Client: The target is Cgi121, a KEOPS complex subunit from Halobacteria: MTDDRSTNGATGDTAYPTPHLLAGDLAIDDLDAFLGTVRTIREETNAVIQVVDARYVVSRTHLDRAVARAERAIDRDAAVASDPAVEVLLYAAGRRQIDEALGMGVEEGSMPAIAIVYPSSPTRGDEDDRQNETARRGTTPPRETTPEAVSAALERLEERFDDATRHSPGERTAVESWLEDVTDPGRIRSFHDVTETELAATSGTLRDLIEERVALLDVEK

My starting design is a 94-residue minibinder: SSIFSLFDELVGYSVSVHRRLFKLLQEFAKKYLEPEAQKEIDELIDEWERNPDNTKNIFHRQAKVFYYMLKPEEYKLLKKKLKDFVEEVKRENQ

Structure prediction before any mutation:
Amino acid sequence: MTDDRSTNGATGDTAYPTPHLLAGDLAIDDLDAFLGTVRTIREETNAVIQVVDARYVVSRTHLDRAVARAERAIDRDAAVASDPAVEVLLYAAGRRQIDEALGMGVEEGSMPAIAIVYPSSPTRGDEDDRQNETARRGTTPPRETTPEAVSAALERLEERFDDATRHSPGERTAVESWLEDVTDPGRIRSFHDVTETELAATSGTLRDLIEERVALLDVEK
Amino acid sequence: SSIFSLFDELVGYSVSVHRRLFKLLQEFAKKYLEPEAQKEIDELIDEWERNPDNTKNIFHRQAKVFYYMLKPEEYKLLKKKLKDFVEEVKRENQ
Repeated sequence: MTDDRSTNGATGDTAYPTPHLLAGDLAIDDLDAFLGTVRTIREETNAVIQVVDARYVVSRTHLDRAVARAERAIDRDAAVASDPAVEVLLYAAGRRQIDEALGMGVEEGSMPAIAIVYPSSPTRGDEDDRQNETARRGTTPPRETTPEAVSAALERLEERFDDATRHSPGERTAVESWLEDVTDPGRIRSFHDVTETELAATSGTLRDLIEERVALLDVEK
Repeated sequence: SSIFSLFDELVGYSVSVHRRLFKLLQEFAKKYLEPEAQKEIDELIDEWERNPDNTKNIFHRQAKVFYYMLKPEEYKLLKKKLKDFVEEVKRENQ
């Protein structure tokens, strides 16, 4: 059996999932009801789901890296939150405080939004311990995930969006074209406390700075 | 009603009512929230003590922490406790 990773080259520098993204316009009349719906979808599909305000998103890499870093923090027992979806939000926001990170989450009203969806960590296929739960279950326990579970989650989430487009793992061009229309650099600078001095000192763009902050969050403990 | 609307109903009440609410929230957070989220609820109360005029903003931020950090059954329990508290406060002010 040939090693597909050597021929494909995809995700060669990460062991963590790359999410599906659902991008579109979202109108929320009742935040409690909306979040309750998301929780129900998560419970019924065994997927990790986090929904963010797209105006704060700088790139596909921004979210891919947030997922990878959140899952890494959970694996290392270094996570602030045991729910992977909350940890993803912390990393996407570059914040260790939950209250601060929630500024990037969805709110009542209308906004362009992205739902971040990926399979829950693989459940052990061990038949002896299949029903056994861990002593410290703060989030959905690891369970088997399938492409069908993620597809089911996406179908149900689409019902809440006005004009949603699915973006497969690794797809970049379409979602970044859409982000060019909806990203709000002034809002991003304000949210991340990016000063003109700091931005001027970087050799890259605001996008590069935000992506780097996500990558470095847990070293700033 | 959502916990956001329940918090909103209490914004216009006295500082004494707000302190009673915060005690209820701290006791609930201690029992059900992970330590980092507990600290954040407490820090929001501390911020409120420094500026009680910011009550609506503080309530909204606390509500969001509970929304994201509680399991579904715990959230339902919080909503029930908040409904009971709102009813108690309304009876006291008739």

How does it sit?

Consultant: Every structure and outcome here is a computed prediction, with nothing measured at the bench. The binder's fourth helix supplies the core. Its Tyr67, Tyr68 and Met69 cover a hydrophobic patch including target Leu35, Val86, Ile98 and Leu102, while its Arg61 and Lys64 form salt bridges with target Asp99 and Glu107. The third helix meets target Val80 and Gln97 through Asp99, and the N-terminus and fifth helix both reach target Asp32.

Client: What does Arg61Asn do to the binder?

Consultant: It is predicted to weaken binding sharply. Arg61 lies against target Asp99 and pairs with its charge. Short, neutral asparagine cannot make that salt bridge, which may be why the candidate has no reliable pose.

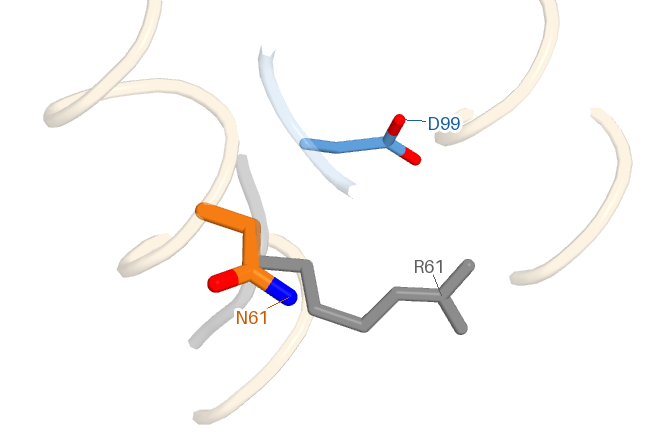
Arg61Asn beside target Asp99, with the old side chain gray, the new one orange and the target blue. The close-ups each come from a single predicted structure, whose polar contacts are dashed; the description keeps to bonds found in a majority of the models.

Client: And Phe4Tyr with Tyr68Ala?

Consultant: The pair underperforms in silico. Phe4, in the first helix, touches target Leu31, and Tyr68 covers target Leu35 and Leu102. With both edited, docking becomes uncertain. Lost hydrophobic packing is plausible, but neither edit can be blamed alone.

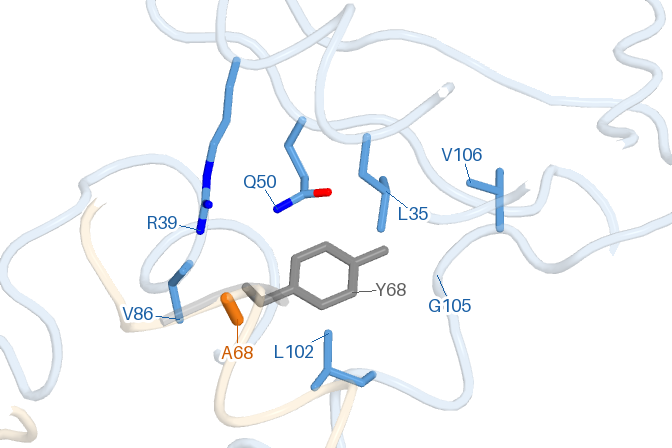
Tyr68Ala among target Leu35, Val86 and Leu102.

Client: What about Ser2Asn?

Consultant: Predicted binding is essentially unchanged. Either small polar side chain in this loop rests against target Asp32, and the edit is not kept.

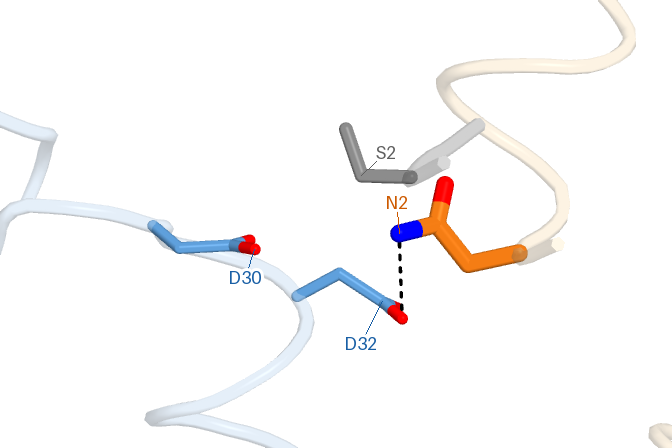
Ser2Asn near target Asp30 and Asp32.

Client: Lys71Glu?

Consultant: It comes out about level. This loop position has no lasting target contact with either charge. Binder Tyr67 gains packing against target Arg39, but the starting design remains the current lead.

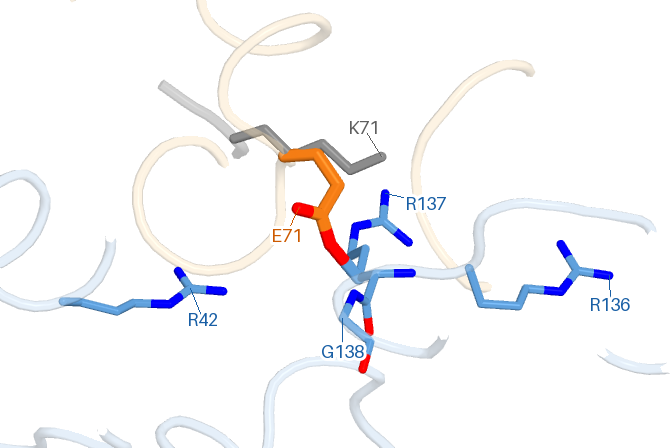
Lys71Glu with target Arg42, Arg136 and Arg137.

Client: How does Arg61Glu fare?

Consultant: It underperforms badly in silico. An acid replaces the positive partner of target Asp99, probably turning attraction into repulsion, and no dependable pose emerges.

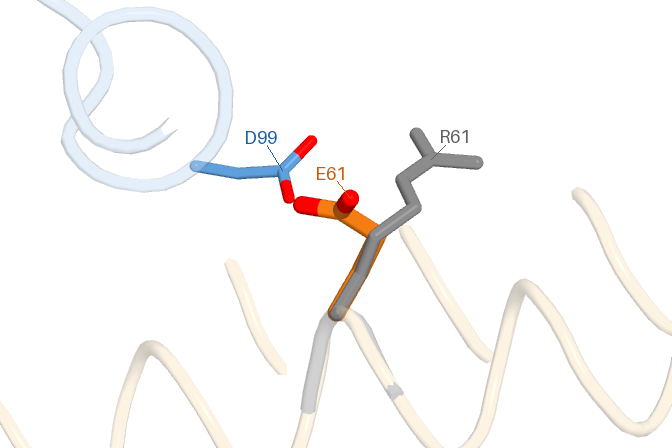
Arg61Glu overlaid on the earlier design's pose, beside target Asp99.

Client: What happens with Phe4Ala?

Consultant: Binding is predicted to weaken, and the binder's placement becomes unclear. A methyl group probably cannot cover target Leu31 as the ring does.

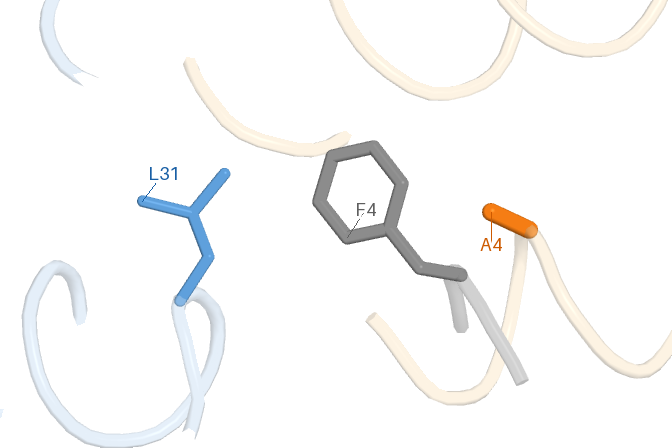
Phe4Ala next to target Leu31.

Client: And Glu40Val, in the third helix?

Consultant: That candidate underperforms in silico. Glu40 lies along target Gln97 and Ile98 and hydrogen-bonds to the target backbone at Ile98 and Asp99. Valine's side chain cannot make those bonds, a likely reason the pose is unresolved.

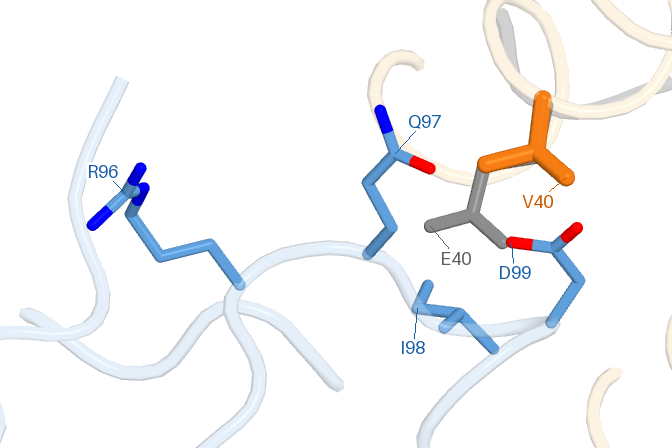
Glu40Val facing target Gln97, Ile98 and Asp99.

Client: Ser1Gln?

Consultant: The prediction hardly moves. Neither residue at this tip of the chain holds a target contact, so the starting design stays.

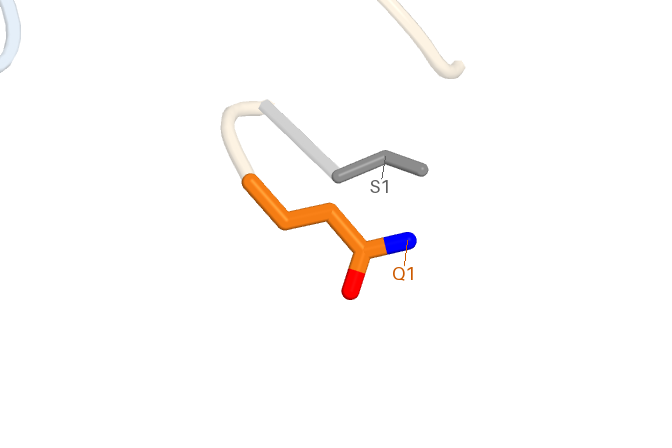
Ser1Gln, with the old binder overlaid on the new pose and no target residue close enough to draw.

Client: What about Met69Arg plus Lys79Tyr?

Consultant: Together they are predicted to weaken binding greatly, leaving no trustworthy pose. Met69 nestles against target Ala81, Val86 and Ile98, where a charge probably fits poorly. Replacing Lys79, in the fifth helix, also removes a salt bridge to target Asp32. Either edit could be responsible, or both.

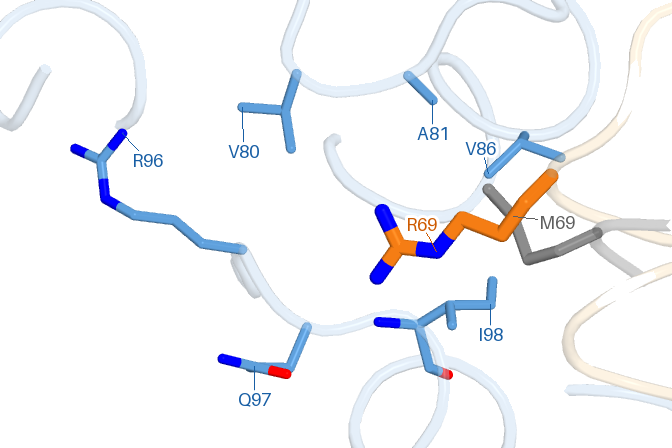
Met69Arg among target Ala81, Val86 and Ile98.

Client: And Glu36Gln?

Consultant: It outperforms the start by a wide margin in silico and becomes the current lead. Both side chains touch target Val80 from the third helix, so the contacts don't explain the gain. Perhaps a neutral amide is easier to shield from water beside valine.

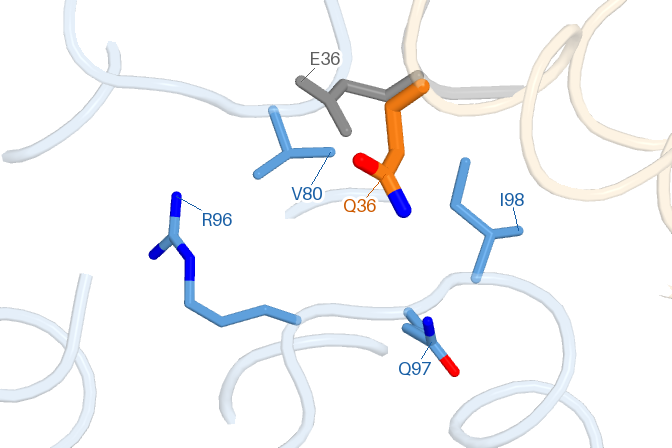
Glu36Gln near target Val80, Arg96 and Ile98.

Client: On that background, what does Glu40Lys do?

Consultant: Predicted binding weakens steeply, with no settled pose. Like valine, lysine has no side-chain acceptor for the backbone NH groups of target Ile98 and Asp99, suggesting that length and polarity are not enough here.

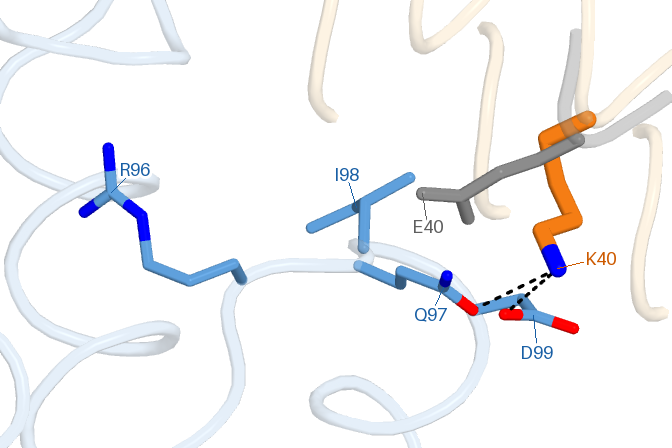
Glu40Lys facing target Arg96 through Asp99.

Client: Arg61Gln?

Consultant: It heavily underperforms the current lead in silico and finds no convincing placement. Glutamine, asparagine and glutamate all lack a positive charge, which points to the salt bridge with target Asp99 as an anchor.

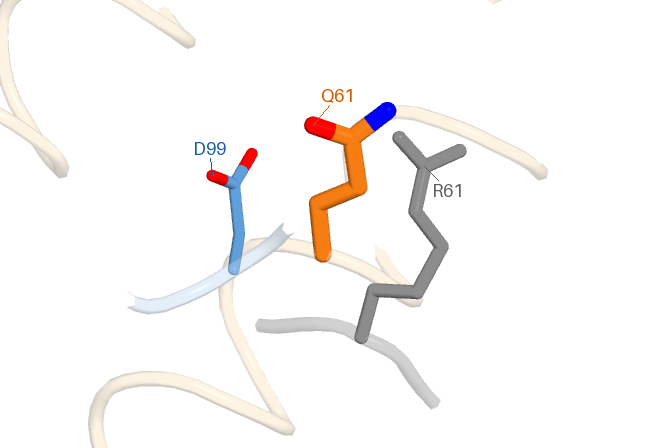
Arg61Gln beside target Asp99.

Client: How about Tyr75Leu, in the fifth helix?

Consultant: This edit is predicted to strengthen binding and joins Glu36Gln in the current lead. Tyrosine's hydrogen bond to target Asp32 goes, and leucine only grazes target Arg39. However, the backbone of binder Ile3 now bonds to that aspartate, binder Tyr67 gains packing against it, and binder Lys64 bonds to the backbone of target Val106. The smaller side chain may let the rest settle closer.

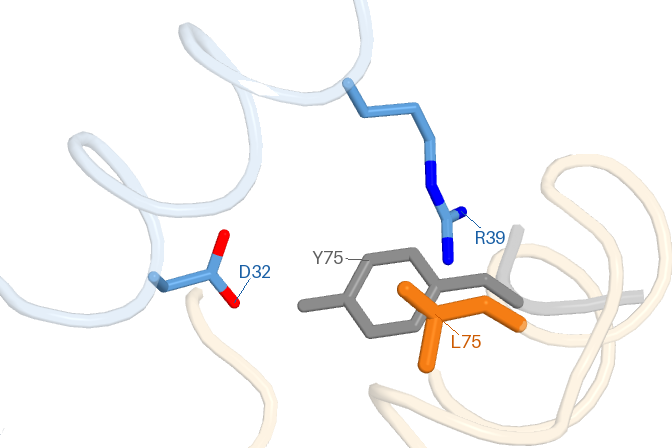
Tyr75Leu with target Asp32 and Arg39.

Client: What does Tyr67Arg do?

Consultant: It underperforms in silico. Tyr67 rests on target Asp32 and Leu35 and hydrogen-bonds to the target backbone at Asp32 and Gly36. Arginine instead touches target Leu31 and Asp32 and pairs with target Glu107. The binder shifts, losing contacts from its Ser2, Ile3 and Phe4 and bringing its Glu40 near the like-charged target Asp99. Those costs apparently outweigh the new salt bridge.

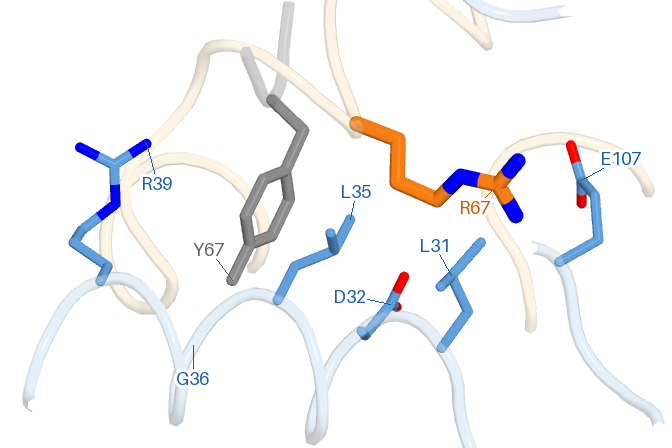
Tyr67Arg among target Leu31, Asp32, Leu35 and Glu107.

Client: And Lys31Glu combined with Tyr67Arg?

Consultant: Weaker binding is predicted, so neither is kept. Binder position 31, in the second helix, has no stable target contact either way. Arg67 again meets target Leu31 and Asp32, now without the salt bridge, and the shifted binder loses the same N-terminal contacts. That resemblance implicates the arginine.

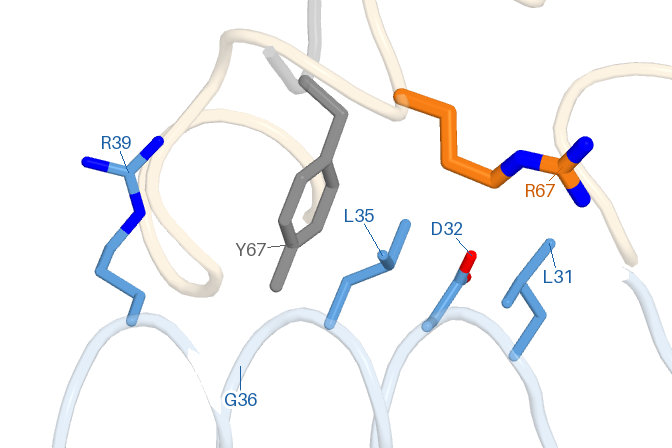
Tyr67Arg near target Leu31, Asp32 and Leu35.

Client: What about Tyr67Phe with Pro72Ala?

Consultant: This candidate outperforms in silico and becomes the current lead. Phe67 keeps the packing on target Asp32 and Leu35 and the bond from its own backbone to target Arg39. Tyrosine's bonds to the target backbone disappear, as does binder Lys64's bond to target Val106. Ala72, in the fifth helix, touches target Arg39 as proline did. The ring seems to matter more than its hydroxyl, but the contacts don't explain the gain, and neither edit can take sole credit.

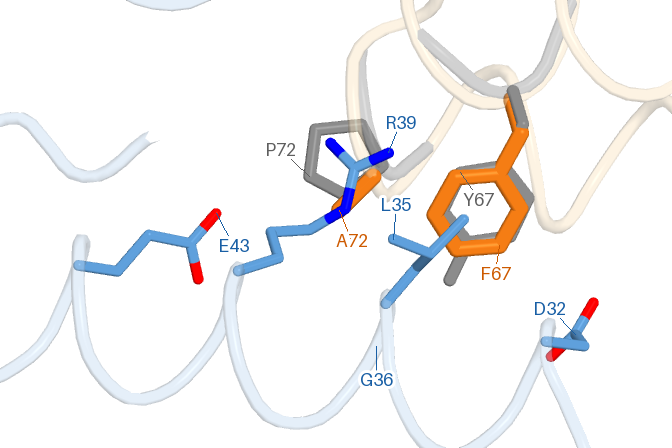
Tyr67Phe and Pro72Ala with target Asp32, Leu35 and Arg39.

Client: And Gln36Glu with Phe67Tyr?

Consultant: These reversions are predicted to weaken binding and are dropped. Glu36 still touches target Val80, and Tyr67 regains hydrogen bonds to target Asp32 and Gly36. Meanwhile, binder Ile3 loses its bond to target Asp32, and binder Glu34 and Lys64 lose packing against target Ser82 and Glu107. The earlier result at position 36 makes its restored charge a suspect, though this pair cannot separate the effects.

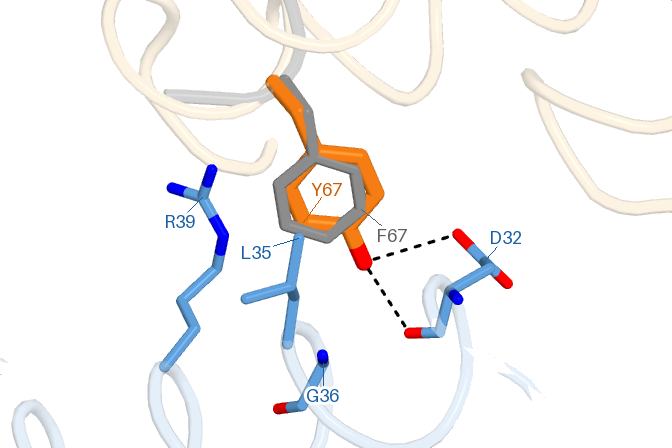
Phe67Tyr beside target Asp32, Leu35, Gly36 and Arg39.

Client: Which design comes out best overall?

Consultant: The one carrying Glu36Gln, Tyr67Phe, Pro72Ala and Tyr75Leu, which far outperforms the start in silico and has a confidently predicted interface: SSIFSLFDELVGYSVSVHRRLFKLLQEFAKKYLEPQAQKEIDELIDEWERNPDNTKNIFHRQAKVFFYMLKAEELKLLKKKLKDFVEEVKRENQ

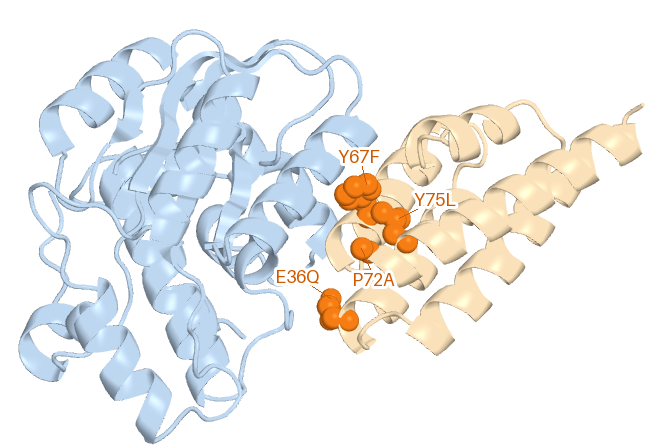
The final complex, with the target pale blue, the binder pale orange and side chains that differ from the start as orange spheres.

Client: So what does this target want from a binder?

Consultant: The predictions favor a hydrophobic core flanked by specific polar anchors. The clearest anchors are binder Arg61, whose positive charge meets target Asp99, and binder Glu40, which accepts hydrogen bonds from the target backbone at Ile98 and Asp99. Binder Lys64 and Lys79 add salt bridges to target Glu107 and Asp32, although their individual worth is not isolated.

For packing, they favor binder rings at position 4, against target Leu31, and position 67, against target Leu35. Binder Tyr68 and Met69 fill out the hydrophobic patch, with support only from paired edits. At the binder's rim, neutral glutamine is preferred to glutamate at 36 and leucine to tyrosine at 75, while Ala72 is favored together with Phe67.

They argue against removing or reversing the charge at binder position 61, losing the acceptor at 40, trimming the ring at 4, or putting arginine at 67 and possibly 69. Extra polar contacts deserve caution too, since candidates that gain them while losing contacts elsewhere can still underperform in silico.